# Editing a minibinder against an Alteromonas DUF2750 protein

The target was a DUF2750 domain-containing protein from Alteromonas.

Target sequence: MFPETVADKLTDAVIEQAMRLSAEERQELVVSYIAKANEIWLVQGNEGFVMFENGDSVQLPVFPHKDLAQKFVDINEIVGQCTNVALYEFTQTWLPGLEKNGVELVMFPTTSDVENLVMTAEDLAAALNGN

Starting binder: EEEEEEFYYEVEEEEDEDYYIYTVYIYDRETGRLVAEIVLRFPKRRYRRVIIRRVRVTVTENGDNITYMIFIFLSIEIGRQRYLVVILPIVRRQ

Structure prediction before any mutation:
Amino acid sequence: MFPETVADKLTDAVIEQAMRLSAEERQELVVSYIAKANEIWLVQGNEGFVMFENGDSVQLPVFPHKDLAQKFVDINEIVGQCTNVALYEFTQTWLPGLEKNGVELVMFPTTSDVENLVMTAEDLAAALNGN
Amino acid sequence: EEEEEEFYYEVEEEEDEDYYIYTVYIYDRETGRLVAEIVLRFPKRRYRRVIIRRVRVTVTENGDNITYMIFIFLSIEIGRQRYLVVILPIVRRQ
């Protein structure tokens, strides 16, 4: 069971349970947890944040917790490190910029063979405002 | 269709024994001024191949602050797998 309160470190059991959540459950987890933690986790590469091109869209992976972002990095062998952004900065600066550039958010991706839900920056902003 | 670009870019490609090295220079098209210089290094022991496919730059102004979002589109090969990856440097100027 994922912690109801903000936790600095997740146990291996909690991580493995989270990795088995459905795409919808992972999206709900991201939205609810970042609202409580007041931060969102991203992957930062050598000189910038890591995103993926999928068809005609650019998608930024986002995570509710450092340990889950780290698991994604490890499983997919990504060269990068986990970096947090304060939720206020993300909502006020990042989301408008991401929306302007057509960048979508991939909500807690896990392995390459698992489907993920994708949100627009506008949709995430609305969800965080309590809609 | 694509809009006229406010910026143009040049890529210098180098490599040494251990790294593929790319330097991306971003220029303002009207003035010719260098806006940003991004150096990317990819360890050869990890990456079998790296290609910069294109670069896109957008600018956002907020008061006296200028933010450049620089999208560097890559095709990378790690082991037998090929990935389409975008690196997003964010450059802020006042």

All structures and outcomes here were computed, and none was measured in an experiment.

## Design 1: Y83R

The binder's Y83, on strand 6, had no lasting contact with the target. Replacing it with arginine was predicted to be harmful, and the starting binder remained the current lead. The variant could not be placed reliably on the target, so its contacts offered no explanation.

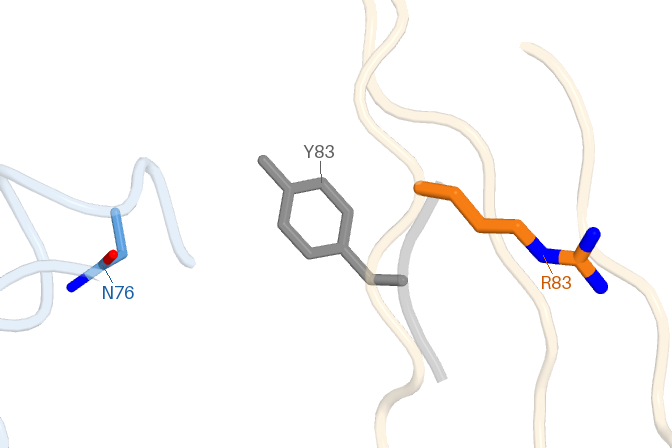
Y83R near the target's N76, with the variant overlaid on the starting pose and the old side chain in gray, the new one in orange and the target in blue. The close-ups each come from a single predicted structure, whose polar contacts are dashed; some don't hold up in repeat predictions, and the text doesn't count them.

## Design 2: T58S, F73Y, L84R

On the binder's strand 4, T58 hydrogen-bonded to the target's N101, while F73 on strand 5 rested against target residues E53 and V58. The binder's L84 lay against that same E53 and paired with it backbone to backbone.

Predicted affinity increased sharply, making this the current lead. All three replacements kept their predecessors' contacts, and the binder's R56 gained a hydrogen bond to the target's N101. That bond may have helped, as may a positive charge beside the acidic E53, but no edit could be credited individually.

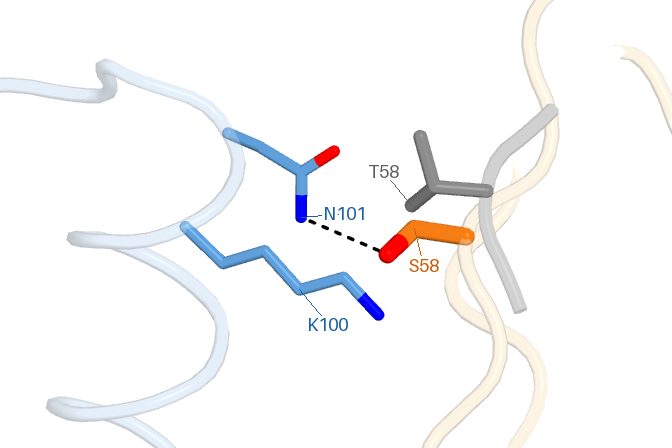
T58S beside the target's K100 and N101.

## Design 3: M69F

M69, on the binder's strand 5, lay against the target's helical residues W94 and G97. With phenylalanine there, the modelled interface improved, and the edit was carried forward.

The ring touched the same residues. Elsewhere, the binder's Y47 reached the target's V79, and its I90 lost the target's F49. Glycine leaves a flat patch on a helix, and a rigid ring probably covered that patch and the nearby tryptophan better than flexible methionine had.

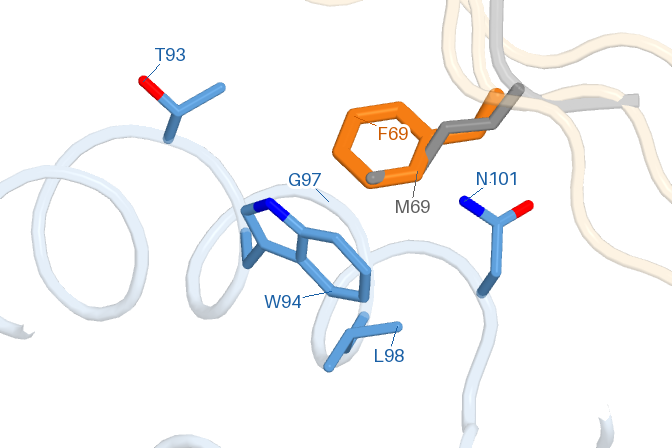
M69F among the target's T93, W94, G97, L98 and N101.

## Design 4: R84H, I90S, R92Q

Along the binder's strand 6, R84 paired with the target's E53, I90 leaned on its W94, and R92 formed a salt bridge with its E89. The edited design came out behind in the prediction and was dropped.

Histidine preserved the pairing, but S90 and Q92 made no steady contacts. The binder's L88 and V91 reached the tryptophan instead, amid other shifts. Giving up both a hydrophobic contact and a charge pair plausibly outweighed those gains.

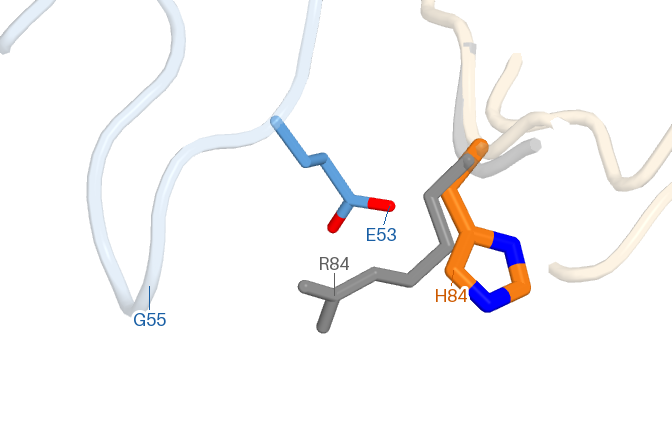
R84H next to the target's E53 and G55.

## Design 5: I52L, N62Q, P89F

On the binder's strand 4, I52 had no regular target partner and N62 only grazed the target's Q92. P89, on strand 6, sat against the target's G48.

This design was expected to be a stronger binder and became the current lead. L52 stayed off the interface, but the longer Q62 hydrogen-bonded to the backbone of the target's Q92, and F89 spread across target residues N46, E47 and G48. The binder's L88 also traded the target's F49 for W94 as a packing partner. Extra reach at 62 and broader coverage at 89 were both plausible contributors.

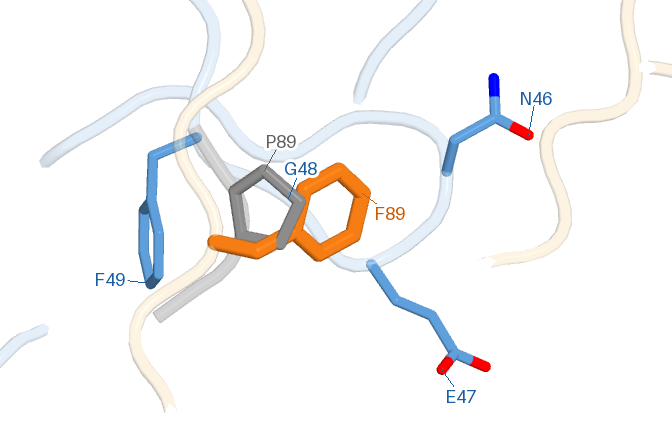
P89F alongside the target's N46, E47, G48 and F49.

## Design 6: Y83R, V85Y, I90L

The binder's Y83 brushed the target's N76, its V85 touched the target's F52, and its I90 met W94. These edits were predicted to be harmless but no help, so the current lead stayed.

R83 hydrogen-bonded to the backbone of the target's N76, Y85 extended to the target's V50, and L90 held on to W94. The binder's F89 slipped off the target's N46, perhaps offsetting the gains. Arginine at 83, harmful in the prediction for Design 1, was tolerated in this setting.

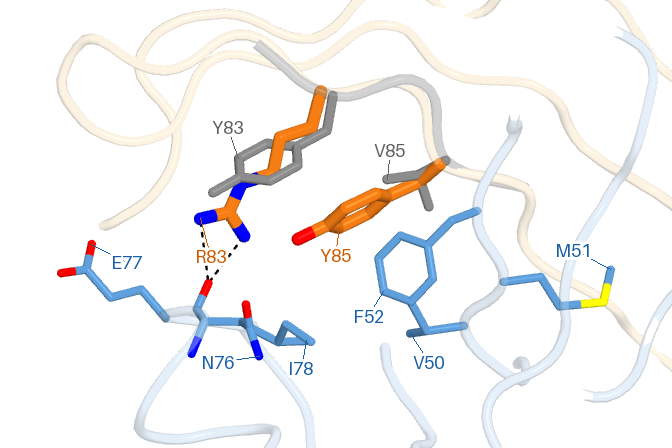
V85Y and Y83R with the target's V50, M51, F52, N76, E77 and I78.

## Design 7: S75D, V85Y, I87L

S75, on the binder's strand 5, had no steady partner, while V85 and I87 touched the target's F52 and G48, respectively. Predicted affinity was essentially unchanged, and the edits were set aside.

D75 found no partner either. Y85 added the target's V50, L87 moved from G48 to that same valine, and the binder's F89 again lost the target's N46. The contacts seemed to have been rearranged with little net benefit.

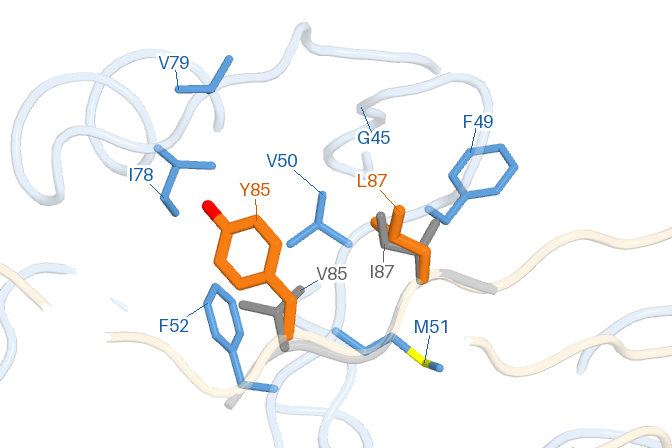
V85Y and I87L near the target's G45, F49, V50, M51, F52, I78 and V79.

## Design 8: V59A, Y83R, V85Y

The binder's V59 hydrogen-bonded through its backbone to the target's K100. Y83 skimmed the target's N76, and V85 met its F52. The combination came out level in the prediction and was not kept.

Alanine retained the backbone bond, while R83 and Y85 repeated their contacts from Design 6. The target's N46 lost the binder's F89 and gained its F42, possibly another even exchange.

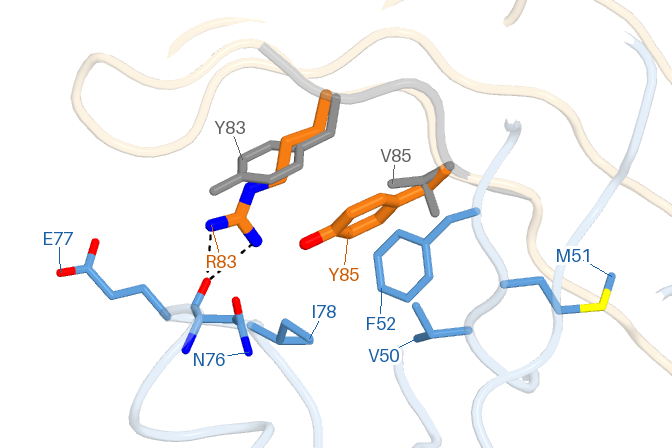
V85Y and Y83R facing the target's V50, M51, F52, N76, E77 and I78.

## Design 9: V85Y

Here the binder's V85, which rested on the target's F52, was the only residue edited. The modelled interface neither improved nor deteriorated, leaving the current lead in place.

Tyrosine covered the target's V50 as well as F52, but the binder's V86 lost the target's E53 and its F89 lost N46. That last loss accompanied every V85Y design, suggesting that the larger ring gained its contact at a neighbor's expense.

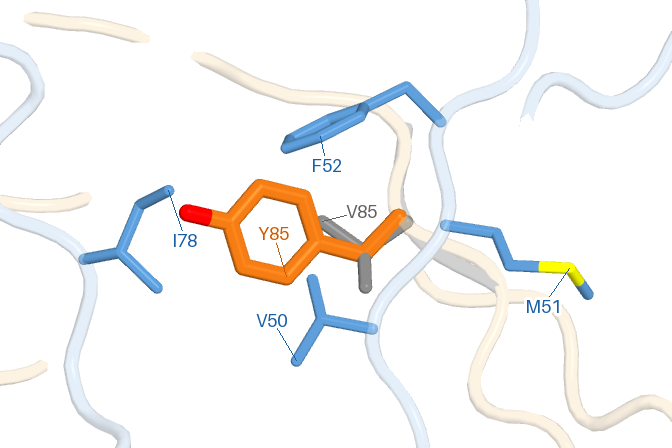
V85Y against the target's V50, M51, F52 and I78.

## Design 10: L40M, L88K, I90V

L40, on the binder's strand 3, touched the target's N46. L88 paired with the backbone of the target's F49 and nestled against its M51 and W94, and I90 also touched that tryptophan.

Predicted affinity decreased steeply, and the design was discarded. M40 and K88 kept the old contacts, but V90 lost W94. The binder's F69 also left the target's W94 and G97, and its Q62 lost the bond to the target's Q92. A charged lysine in this hydrophobic cluster may have loosened the binder from the helix, although it was never tried alone.

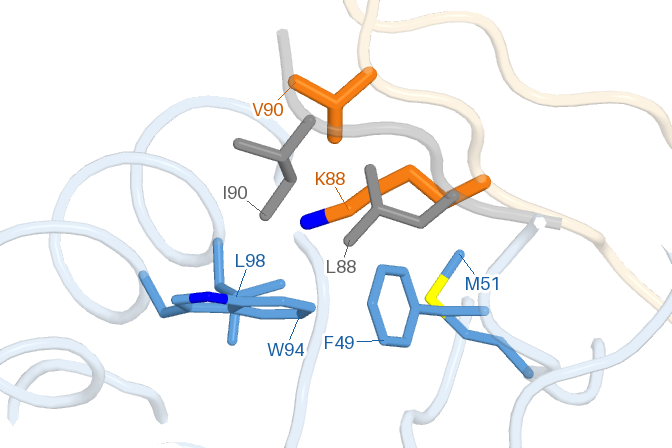
L88K and I90V with the target's F49, M51, W94 and L98.

## Design 11: V59A

The binder's V59, on strand 4, reached the target's K100 with a backbone hydrogen bond. On its own, alanine was predicted to be harmless, though it did not displace the current lead.

The bond survived, and the binder's R56 settled against the target's N101. Since the bond came from the main chain, the valine side chain probably added little.

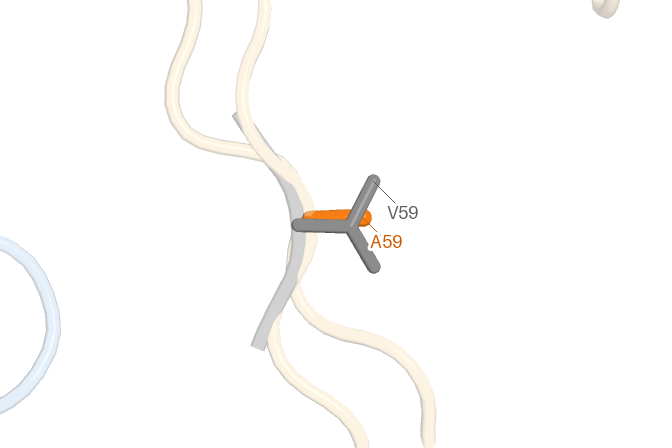
V59A, with no target residue near enough to be drawn.

## Design 12: L88N, F89W, I90V

The binder's L88 paired with the target's F49 and touched M51 and W94. Beside it, F89 covered target residues N46 to G48, and I90 leaned on W94.

The result was expected to be a weaker binder and was not adopted. N88 kept the pairing and M51 but lost W94, which V90 still touched. The binder's W89 hydrogen-bonded to the backbone of the target's N46, while its V86 stopped pressing against M51. As in Design 10, a polar residue at 88 may have suited its greasy surroundings poorly.

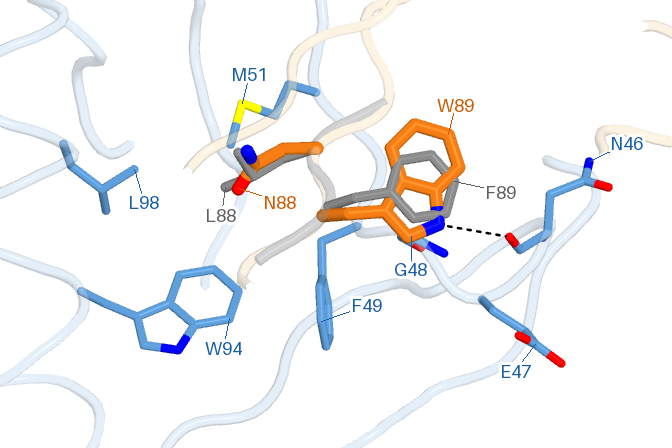
L88N and F89W among the target's N46, E47, G48, F49, M51, W94 and L98.

## Design 13: R53K, Y73F, I90L

The binder's R53 formed a salt bridge with the target's E53. Y73 lay against target residues E53 and V58, and I90 against W94. Predicted affinity held steady, and so did the current lead.

Each replacement kept those contacts, and the binder's R54 added a salt bridge to the target's E53. Positive charge, an aromatic ring and hydrophobic bulk were all preserved, which likely explained the tolerance.

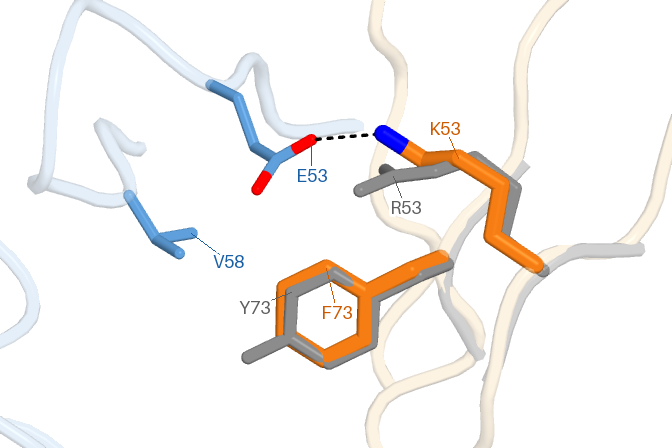
Y73F and R53K beside the target's E53 and V58.

## Design 14: F69L, F89Y, I90V

The binder's F69 covered the target's W94 and G97, F89 lay along target residues N46 to G48, and I90 met W94. The modelled interface deteriorated badly, so none of these edits was kept.

L69 and V90 retained their partners, but the target's N46 lost contact with binder positions 40, 41 and 89. The binder's R46 also left the target's V79. Losing the ring at 69 and loosening the hold on the N46 loop could each have contributed.

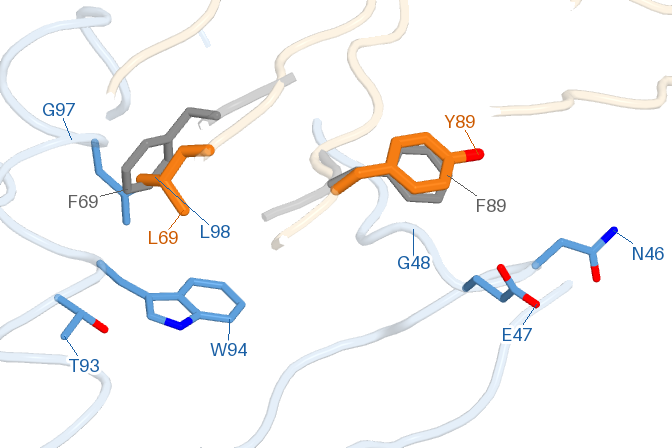
F69L and F89Y near the target's N46, E47, G48, T93, W94, G97 and L98.

## Design 15: R46I, T60Y, F69S

R46, in a binder loop, touched the target's V79. T60 made glancing contact with the target's G97 and K100, and F69 sat over W94 and G97.

This design came out behind in the prediction and was left aside. I46 still reached V79, and Y60 only brushed the target's T93 and K100. S69 merely grazed the target's N101, and the binder's L88 lost W94 too. Serine was probably too small and polar to cover the helix as the ring had.

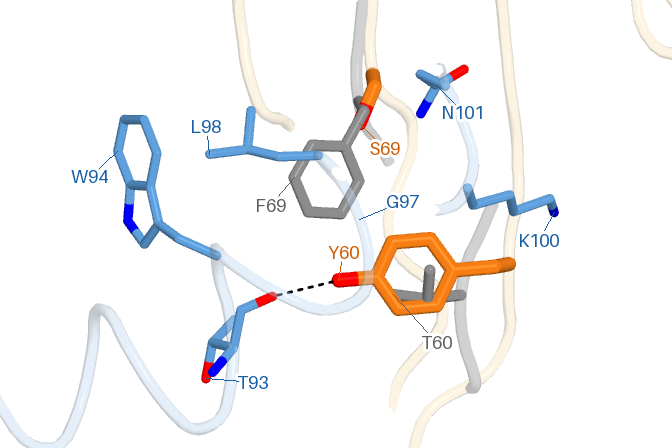
F69S and T60Y with the target's T93, W94, G97, L98, K100 and N101.

## Design 16: L40V, Y73F, I78M

The binder's L40 touched the target's N46, Y73 rested on target residues E53 and V58, and I78 skimmed the target's E77 and V79. Together, the edits were predicted to be harmless, with no gain to carry forward.

V40 and F73 kept their contacts, M78 settled against V79, and the binder's F89 lost the target's N46. As in Design 13, the hydroxyl at 73 appeared dispensable.

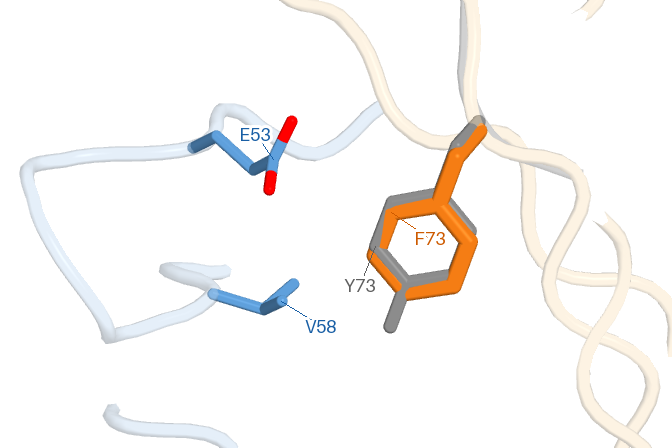
Y73F next to the target's E53 and V58.

## What this target wants from a binder

The best design overall was Design 5, which came out far ahead of the start in the prediction. It carried I52L, T58S, N62Q, M69F, F73Y, L84R and P89F.

Final binder: EEEEEEFYYEVEEEEDEDYYIYTVYIYDRETGRLVAEIVLRFPKRRYRRVILRRVRVSVTEQGDNITYFIFIYLSIEIGRQRYRVVILFIVRRQ

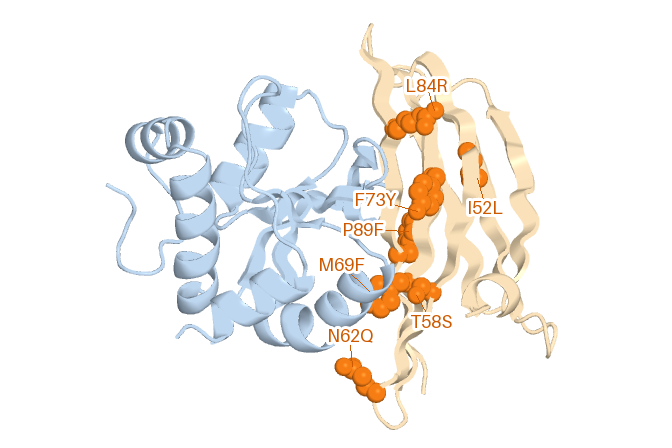
The final complex, with the target in pale blue, the binder in pale orange and the side chains that differ from the start as orange spheres.

The predictions favored a binder that extended the target's sheet, with binder residues 84, 86 and 88 pairing with the backbone of the target's E53, M51 and F49. They also favored hydrophobic cover over the target's M51, W94 and G97, supplied by the binder's F69, F71, V86, L88 and I90. Phenylalanine at 69 was the only edit predicted to help when made alone. Either ring tried suited position 73, and leucine was tolerated at 90.

Around that core, the best modelled interface set the binder's R53 and R84 beside the target's E53, and its R92 against E89. Polar R56, S58 and Q62 hydrogen-bonded to the target's helix, and F89 covered the N46 loop.

The predictions argued against polar residues at binder position 88, against leucine or serine at 69, and against valine or serine at 90, although all these warnings came from combined edits. Extra bulk at 85 reached more of the target without raising predicted affinity.